# Nanobody substitutions against an RsmD family RNA methyltransferase

The target is an RsmD family RNA methyltransferase from Tistrella mobilis.

Target sequence: MPRIVGGRHRGRALQAPEGRAVIRPTSERAREALFDILGHRDLRGDGEAAVRDRHVADLCCGIGALGLEALSRGAASAVFIDRDRGSLAIARANAEKLGEARNCRFASADLSRPETVTAALRNDRLFDLVLLDPPYDAPAVAEAILAGLLRSGRLASPALVTVELARGTDIVVPDALRLLDRRRYGKADLLIFGHEVPGGDEGPDTAD

Starting nanobody, numbered sequentially along the chain: EVQLVESGGGLVQAGGSLRLSCVASGITIRGKQMAWYRQPPGNERDWVATINRWNLVYADSVKGRFTVSRDNAKNTLYLQMNSLEPEDTATYYCWDSGNRIWGQGTLVTVSS

Folding the sequences together gives this model.
């Protein structure tokens, strides 16, 4: 059973699909590593916390482990989107067991195309933190989500976008998202991108 | 047509240094998010480092030993590799994430 790793729900078990454990929930180690990075670095560049009081989206959410972890660590709200209605029913049940349901919205959408991503998000408030755990065998889903997020206008300024990918996976990344960190955990890489993060002159490539 | 061409690979003894080059044509690399990857023999491709216009990000295994830079006038990305170890043996690839363009790779072999 996957468990919440930190925050006010630390140690609480999350319901997972029986006989379908292969639906790729983020490992507890990878999730712990991600939220340790988010909690202990000034990735936003403005001195504000990356998770506490933030409005979060968990895209390709599965059973909701990432978004629920964020809520446990003090996020103000979370939106959970996946195409699989069974997974969303589990994510909702998990949020209800944790007493977080009133801070959550759940929606079914196919995130494999930028236009459907944009449509799924168009009526939401701005997101400070977006968490992506797309299928390992479909990294193009991550690319569609990144493009659709930017098109939607739903990213705050600044915002952070995290992606879990299979180790060594390359994806097309829009210029508006800059890589801030990439860490390897087992068979996964955890990538953190910044959107309109303050600071940063032209980097080491400005010497002509 | 966009092309990335890596060079500078070769055989080097442990503790040695090499500088890899990636010359771009058909695109201007100034300000682009570019990366180095490597593929050890018989293994998966691993990410090495990324440069964008704001910062540099390195894999833990190469921090302090490898440096990425670019020369905008020559439209060339570099990877300076110091204190090389046998575990650094791999084919090294340059990657333009905005256009999904790989170079052909350059082989680095580190012998003890």
């Amino acid at each position: 059973m996957p468990r919440i790793v930190g925050g006010r729900h630390r140690g609480r078990a999350l319901q997972a699909p029986e006989g379908r454990a292969v639906i790729r929930p983020t490992s507890e180690r990878a999730r712990e590593a991600l939220f340790d990075i988010l909690g202990h670095r000034d990735l936003r560049g403005d001195g504000e916390a990356a998770v506490r009081d933030r409005h979060v989206a968990d895209l390709c959410c599965g059973i909701g482990a990432l978004g629920l972890e964020a809520l446990s660590r003090g996020a103000a709200s979370a939106v959970f989107i996946d195409r699989d209605r069974g997974s969303l029913a589990i994510a909702r049940a998990n949020a209800e067991k944790l007493g977080e349901a009133r801070n959550c919205r759940f929606a079914s959408a196919d995130l494999s195309r930028p236009e459907t991503v944009t449509a799924a998000l168009r009526n939401d408030r701005l997101f400070d933190l977006v968490l992506l755990d797309p299928p390992y065998d479909a990294p193009a889903v991550a690319e569609a989500i990144l493009a659709g997020l930017l098109r939607s206008g739903r990213l705050a300024s600044p915002a952070l976008v995290t992606v879990e990918l299979a180790r060594g996976t390359d994806i097309v990344v829009p210029d508006a998202l800059r890589l801030l960190d990439r860490r390897r955990y087992g068979k996964a890489d955890l990538l953190i991108f910044g959107h309109e993060v303050p600071g940063g002159d032209e980097g080491p490539d400005t010497a002509d | 047509e966009v092309q990335l061409v890596e060079s500078g690979g070769g055989l080097v003894q442990a503790g040695g240094s090499l500088r890899l080059s990636c010359v771009a044509s058909g695109i201007t690399i100034r300000g682009k998010q570019m990366a180095w990857y490597r593929q050890p023999p018989g293994n998966e491709r691993d990410w090495v480092a990324t440069i964008n216009r704001w910062n540099l990000v390195y894999a833990d295994s190469v921090k302090g030993r490898f440096t990425v830079s670019r020369d905008n006038a020559k439209n060339t990305l570099y990877l300076q590799m110091n204190s090389l170890e046998p575990e650094d043996t791999a084919t090294y690839y340059c990657w333009d994430s905005g256009n999904r363009i790989w170079g052909q790779g350059t082989l680095v072999t580190v012998s003890s």

Every structure and every effect on binding described here comes from computation, not experiment.

Round 1. When N to I at position 52 and R to I at position 100 enter the starting nanobody, our first reference, predicted binding is greatly weakened. In CDR2, N52 hydrogen-bonds to the backbone of target L179, while in CDR3, R100 forms a salt bridge with target E143 and rests against V172. An isoleucine side chain can make neither polar contact, a plausible cause, though the variant has no reliable pose.

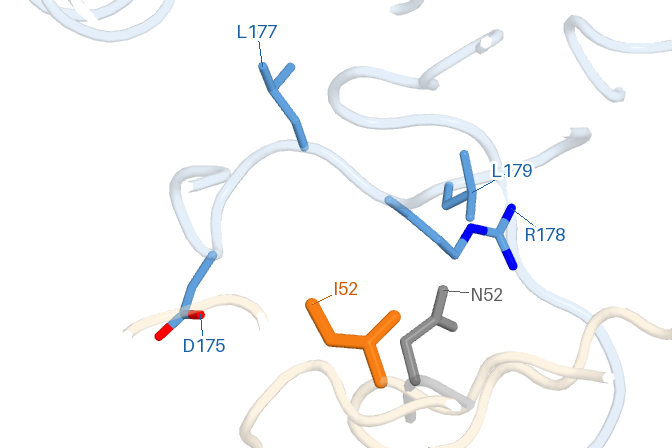
N to I at position 52 near target R178 and L179, with the old side chain gray, the new one orange and target residues blue. Here and below, any dashes link polar atoms that lie close in one sampled model; a bond that most other predictions lack is treated as absent in the text.

Round 2. Substituting G to Y at position 98 and R to N at position 100 seems to hurt predicted binding. G98 only grazes target V172 and V173. The variant cannot be placed confidently, but tyrosine may crowd that spot, and neutral asparagine cannot replace the salt bridge to target E143.

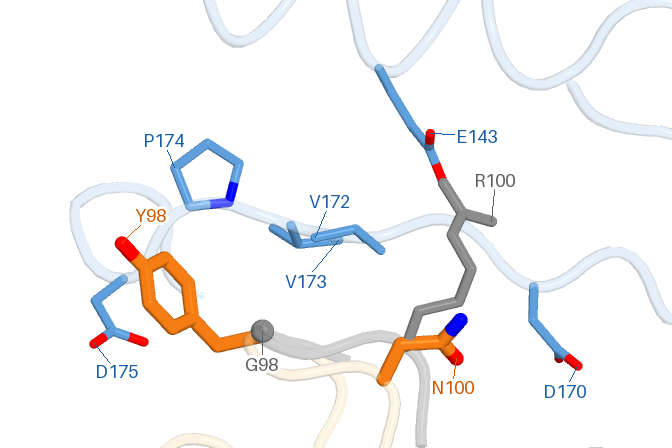
G to Y at position 98 and R to N at position 100, with target E143, V172 and V173.

Round 3. The variant with N to Q at position 55 and R to H at position 100 is predicted to bind more weakly than the reference. N55 lightly touches target R178 through L180. The new pose is uncertain, though a short, mostly neutral histidine probably serves target E143 less well than arginine.

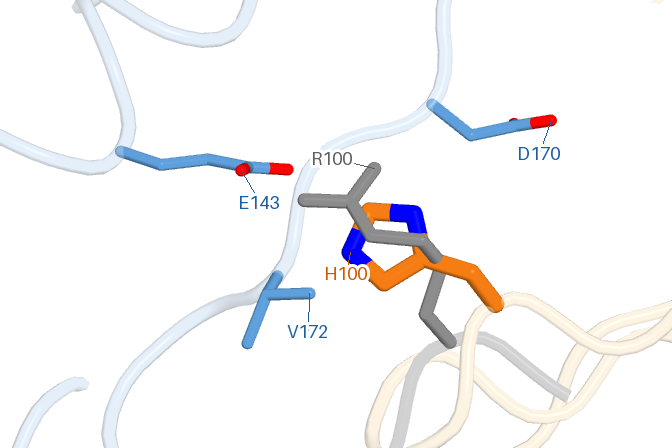
R to H at position 100, with target E143, D170 and V172.

Round 4. With G to R at position 31 and G to P at position 98, predicted binding improves, and this becomes the reference. In CDR1, a glancing contact with target D205 becomes a hydrogen bond from the R31 backbone. P98 still only brushes target V172 but may stiffen CDR3, where S97 gains a hydrogen bond to the backbone of target I171. Binder Q33 and N52 lose their bonds to target L179. Either substitution could account for the gain.

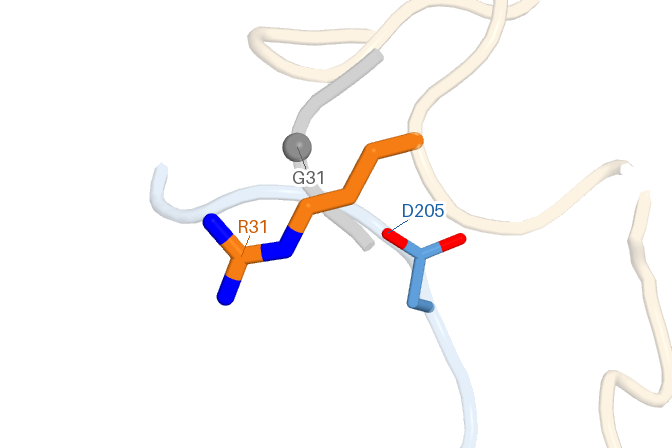
G to R at position 31, with target D205.

Round 5. Substituting R to K at both positions 31 and 100 appears to weaken modelled binding. K31 loses the backbone hydrogen bond to target D205, whereas K100 keeps both the salt bridge to target E143 and the packing against V172. Preserving charge is apparently not enough at one or both sites.

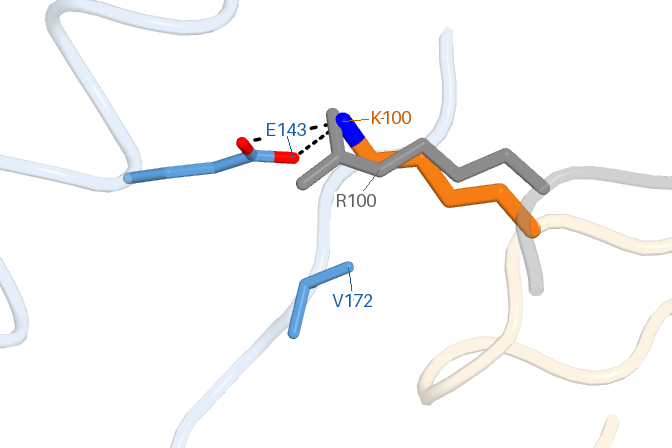
R to K at position 100, with target E143 and V172.

Round 6. For W to Y at position 54 with N to G at position 55, computed binding is weaker than the reference's. Y54 keeps tryptophan's contact with target R178 and adds G200. G55 gives up asparagine's packing against target R178 and its hydrogen bond to the L179 backbone. Those losses or the smaller ring could be responsible.

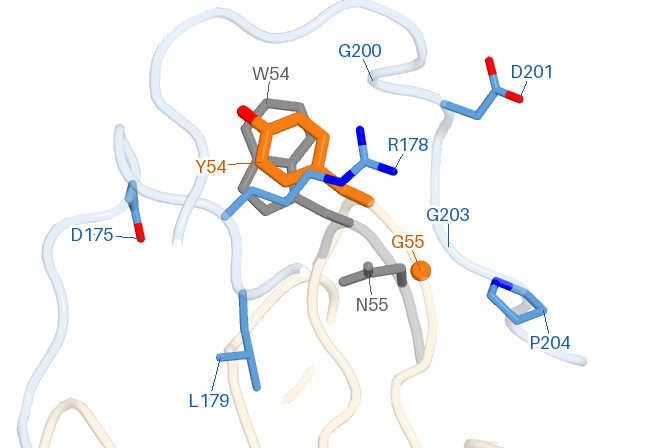
W to Y at position 54 and N to G at position 55, with target R178, L179 and G200.

Round 7. When W to Y at position 54 comes with V to F at position 57, predicted binding falls sharply. In the reference, W54 lies against target R178, and V57 against target L179, L180 and D181. Altering both may spoil the fit along this strand, but there is no dependable pose to check.

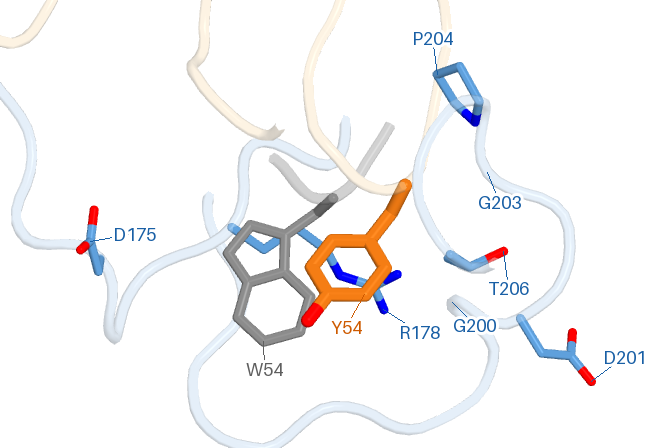
W to Y at position 54, with target R178 and G200.

Round 8. The pair R to K at position 30 and P to R at position 98 seems to hurt modelled binding. Light contacts become salt bridges, K30 with target D208 and R98 with target D175. However, binder S97 loses its bond to target I171, and binder Y37 and N55 lose packing. New charge pairs apparently do not offset the other changes.

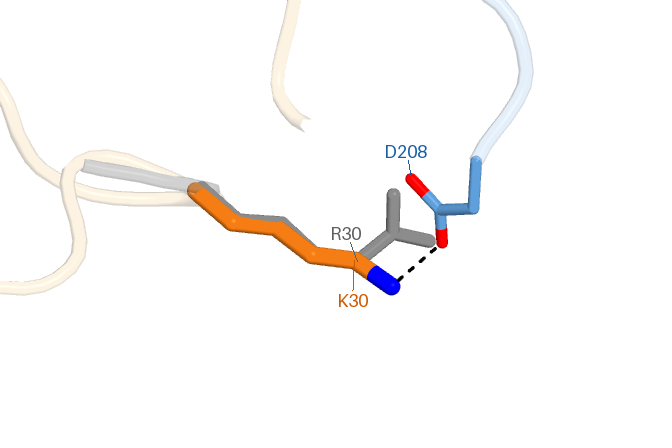
R to K at position 30 near target D208, with the old binder laid onto the new pose.

Round 9. The variant with L to I at position 56 and W to F at position 95 is predicted to bind on par with the reference, which stays. I56 still meets target P204 and F95 still meets target D170, although binder S97 loses its bond to target I171. Tryptophan's full bulk looks unnecessary here.

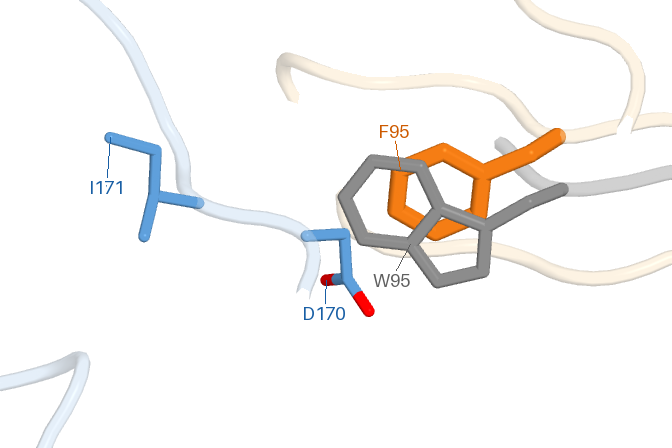
W to F at position 95, with target D170 and I171.

Round 10. Introducing N to G at position 55 and V to F at position 57 leaves predicted binding essentially unchanged, and neither is kept. G55 again sheds asparagine's contacts, F57 covers target L179 and L180 but not D181, and binder R30 gains a hydrogen bond to target D205. Tolerance of this pair points to Y54 as the likely liability in rounds 6 and 7.

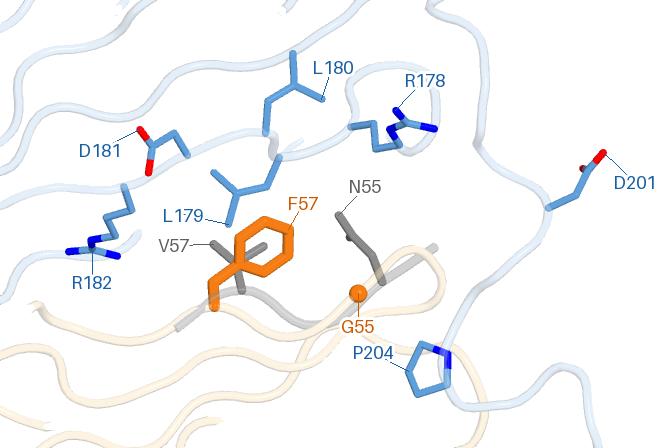
V to F at position 57 and N to G at position 55, with target R178 through R182.

Round 11. Substituting R to K at position 31 and N to M at position 55 appears to damage modelled binding badly. No trustworthy pose emerges. The reference's hydrogen bonds to target D205 and L179 are both at risk, and methionine, unlike glycine, may need room that is unavailable.

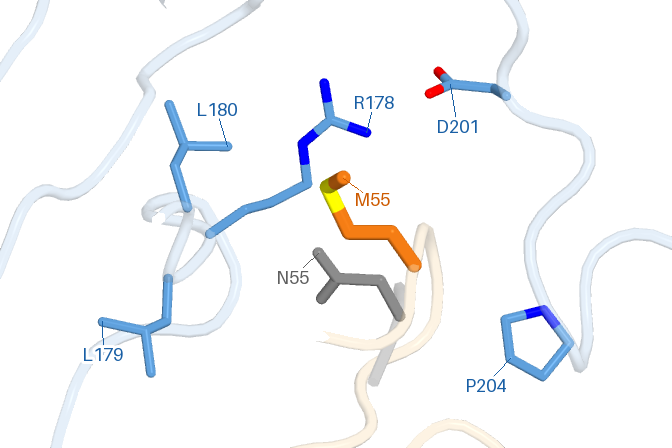
N to M at position 55, with target R178, L179 and L180.

Round 12. For N to M at position 52 with S to W at position 97, computed binding is far weaker than the reference's. N52 only skims target L179 and P204, but S97 hydrogen-bonds to the backbone of target I171. Tryptophan may not fit so close to the main chain, though the variant's placement is unresolved.

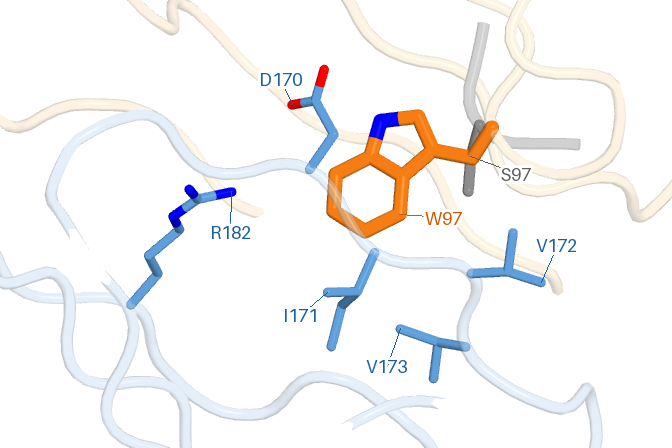
S to W at position 97, with target D170, I171 and V172.

Round 13. When R to H at position 53 and W to V at position 95 are introduced, predicted binding improves greatly, giving a new reference. Their own contacts explain little: H53, like arginine, merely brushes target G203 and P204, and V95 loses most of the packing against target D170. Smaller side chains may let neighbours settle, since binder Q33 now hydrogen-bonds to the backbone of target I171 and lies against V173, while binder R45 bonds to the backbone of target G168.

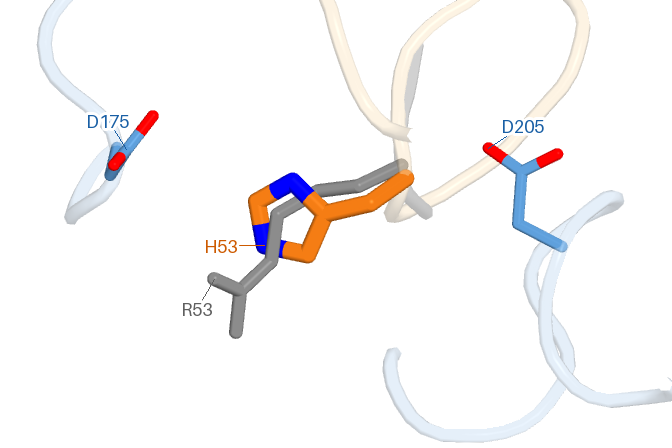
R to H at position 53, with target D175 and D205.

Round 14. The pair R to N at position 31 and S to Y at position 97 seems to hurt predicted binding severely. In the reference, R31 lies against target D205 and bonds to it through its backbone, while S97 hydrogen-bonds to target D170. Without a reliable pose, a bulky ring at 97 is again only a suspect.

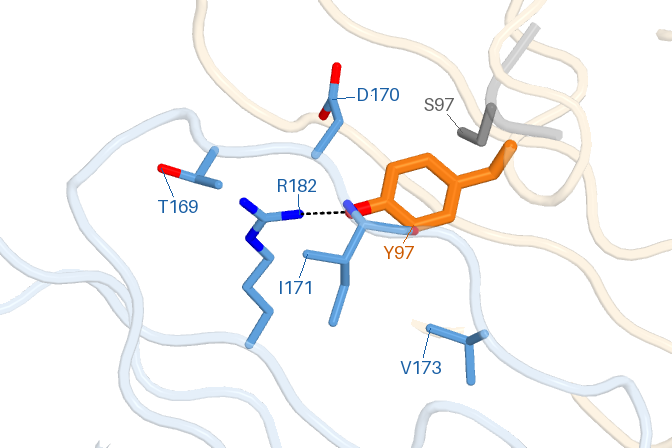
S to Y at position 97, with target D170 and I171.

Round 15. The variant with N to G at position 55 and L to P at position 56 is predicted to bind more strongly than the reference, and replaces it. G55 gives up target R178 and L179, and P56 loses leucine's slight contact with target P204. Glycine and proline may instead reshape the CDR2 turn: binder H53 gains a hydrogen bond to the backbone of target D175. Binder R31 also gains a salt bridge with target E202.

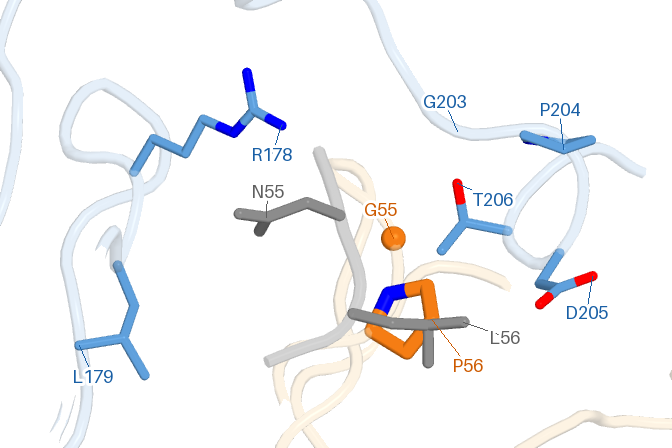
N to G at position 55 and L to P at position 56, with target R178, L179, G203 and P204.

Round 16. With I to V at position 51 and R to Y at position 100, predicted binding drops steeply. Neither residue at 51 touches the target consistently. Y100 lies against target I171 and V172 but trades the E143 salt bridge for a hydrogen bond. The lost charge is a likely cost, though binder H53 also loses its bond to target D175.

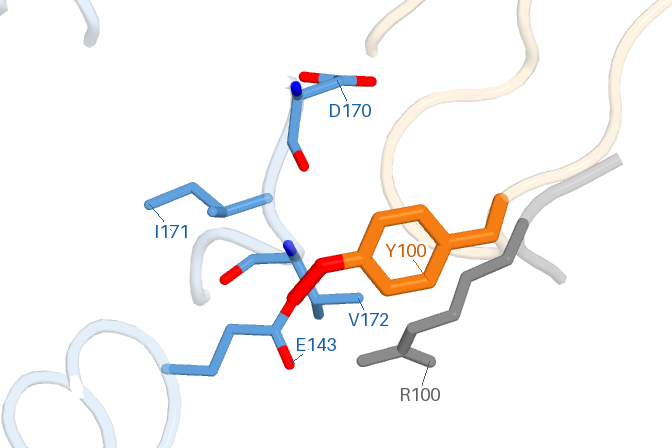
R to Y at position 100, with target E143, I171 and V172.

Round 17. Substituting R to K at position 30 and W to L at position 54 appears to weaken modelled binding greatly. The pose shifts, and K30 loses arginine's salt bridge with target D208. W54 hydrogen-bonds to the backbones of target D175 and L177 and nestles among L177, R178, G200 and D201. Leucine, lacking the broad ring and its NH, keeps only the contact with target R178, which probably contributes to the loss.

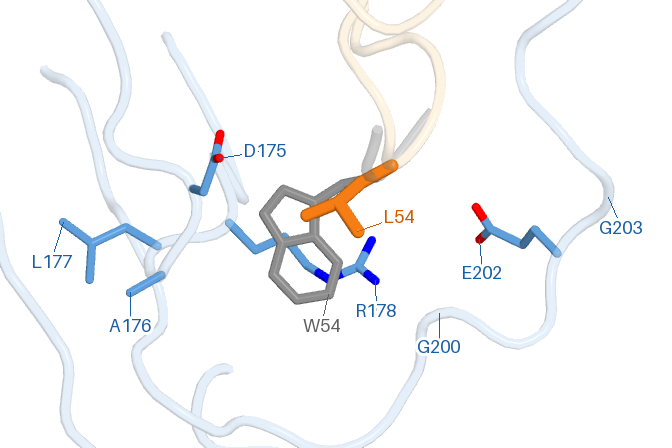
W to L at position 54, with target D175, L177, R178 and G200.

The best design is that of round 15, carrying R31, H53, G55, P56, V95 and P98. Its interface is confidently modelled, and it is predicted to bind far better than the start.

Final sequence: EVQLVESGGGLVQAGGSLRLSCVASGITIRRKQMAWYRQPPGNERDWVATINHWGPVYADSVKGRFTVSRDNAKNTLYLQMNSLEPEDTATYYCVDSPNRIWGQGTLVTVSS

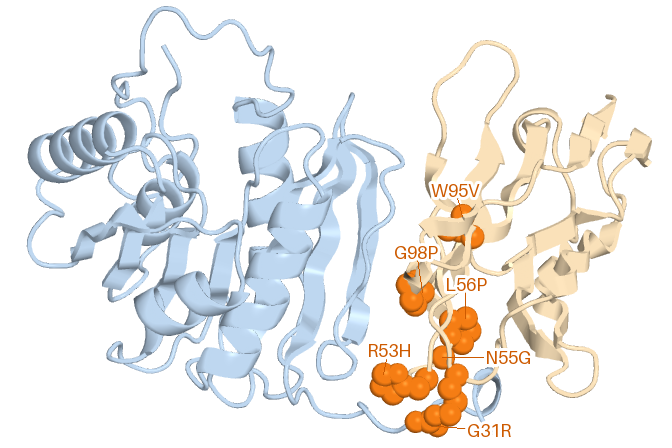
The final complex, with the target pale blue, the binder pale orange and side chains that differ from the start as orange spheres.

The predictions favor a binder that meets the target's acidic residues with arginines: R100 at target E143, R31 at target E202 and R30 at target D208. They favor tryptophan at 54, spanning target D175 to R178, and a hydrophobic residue at 57 against target L179. Binder Q33, Y37, R45 and a small, polar S97 supply hydrogen bonds along target G168 to V173. In the framework, binder D46 pairs with target R167 and R184, and binder W47 lies against target R182.

They also favor smaller residues at 53 and 95, glycine and proline at 55 and 56, and proline at 98, perhaps for fit and loop shape more than direct contact. They disfavor uncharged residues at 100, large rings at 97, smaller side chains at 54, hydrophobic replacements for N52, and lysine in place of the interface arginines. Because every substitution comes paired with another, each single-position preference remains an inference.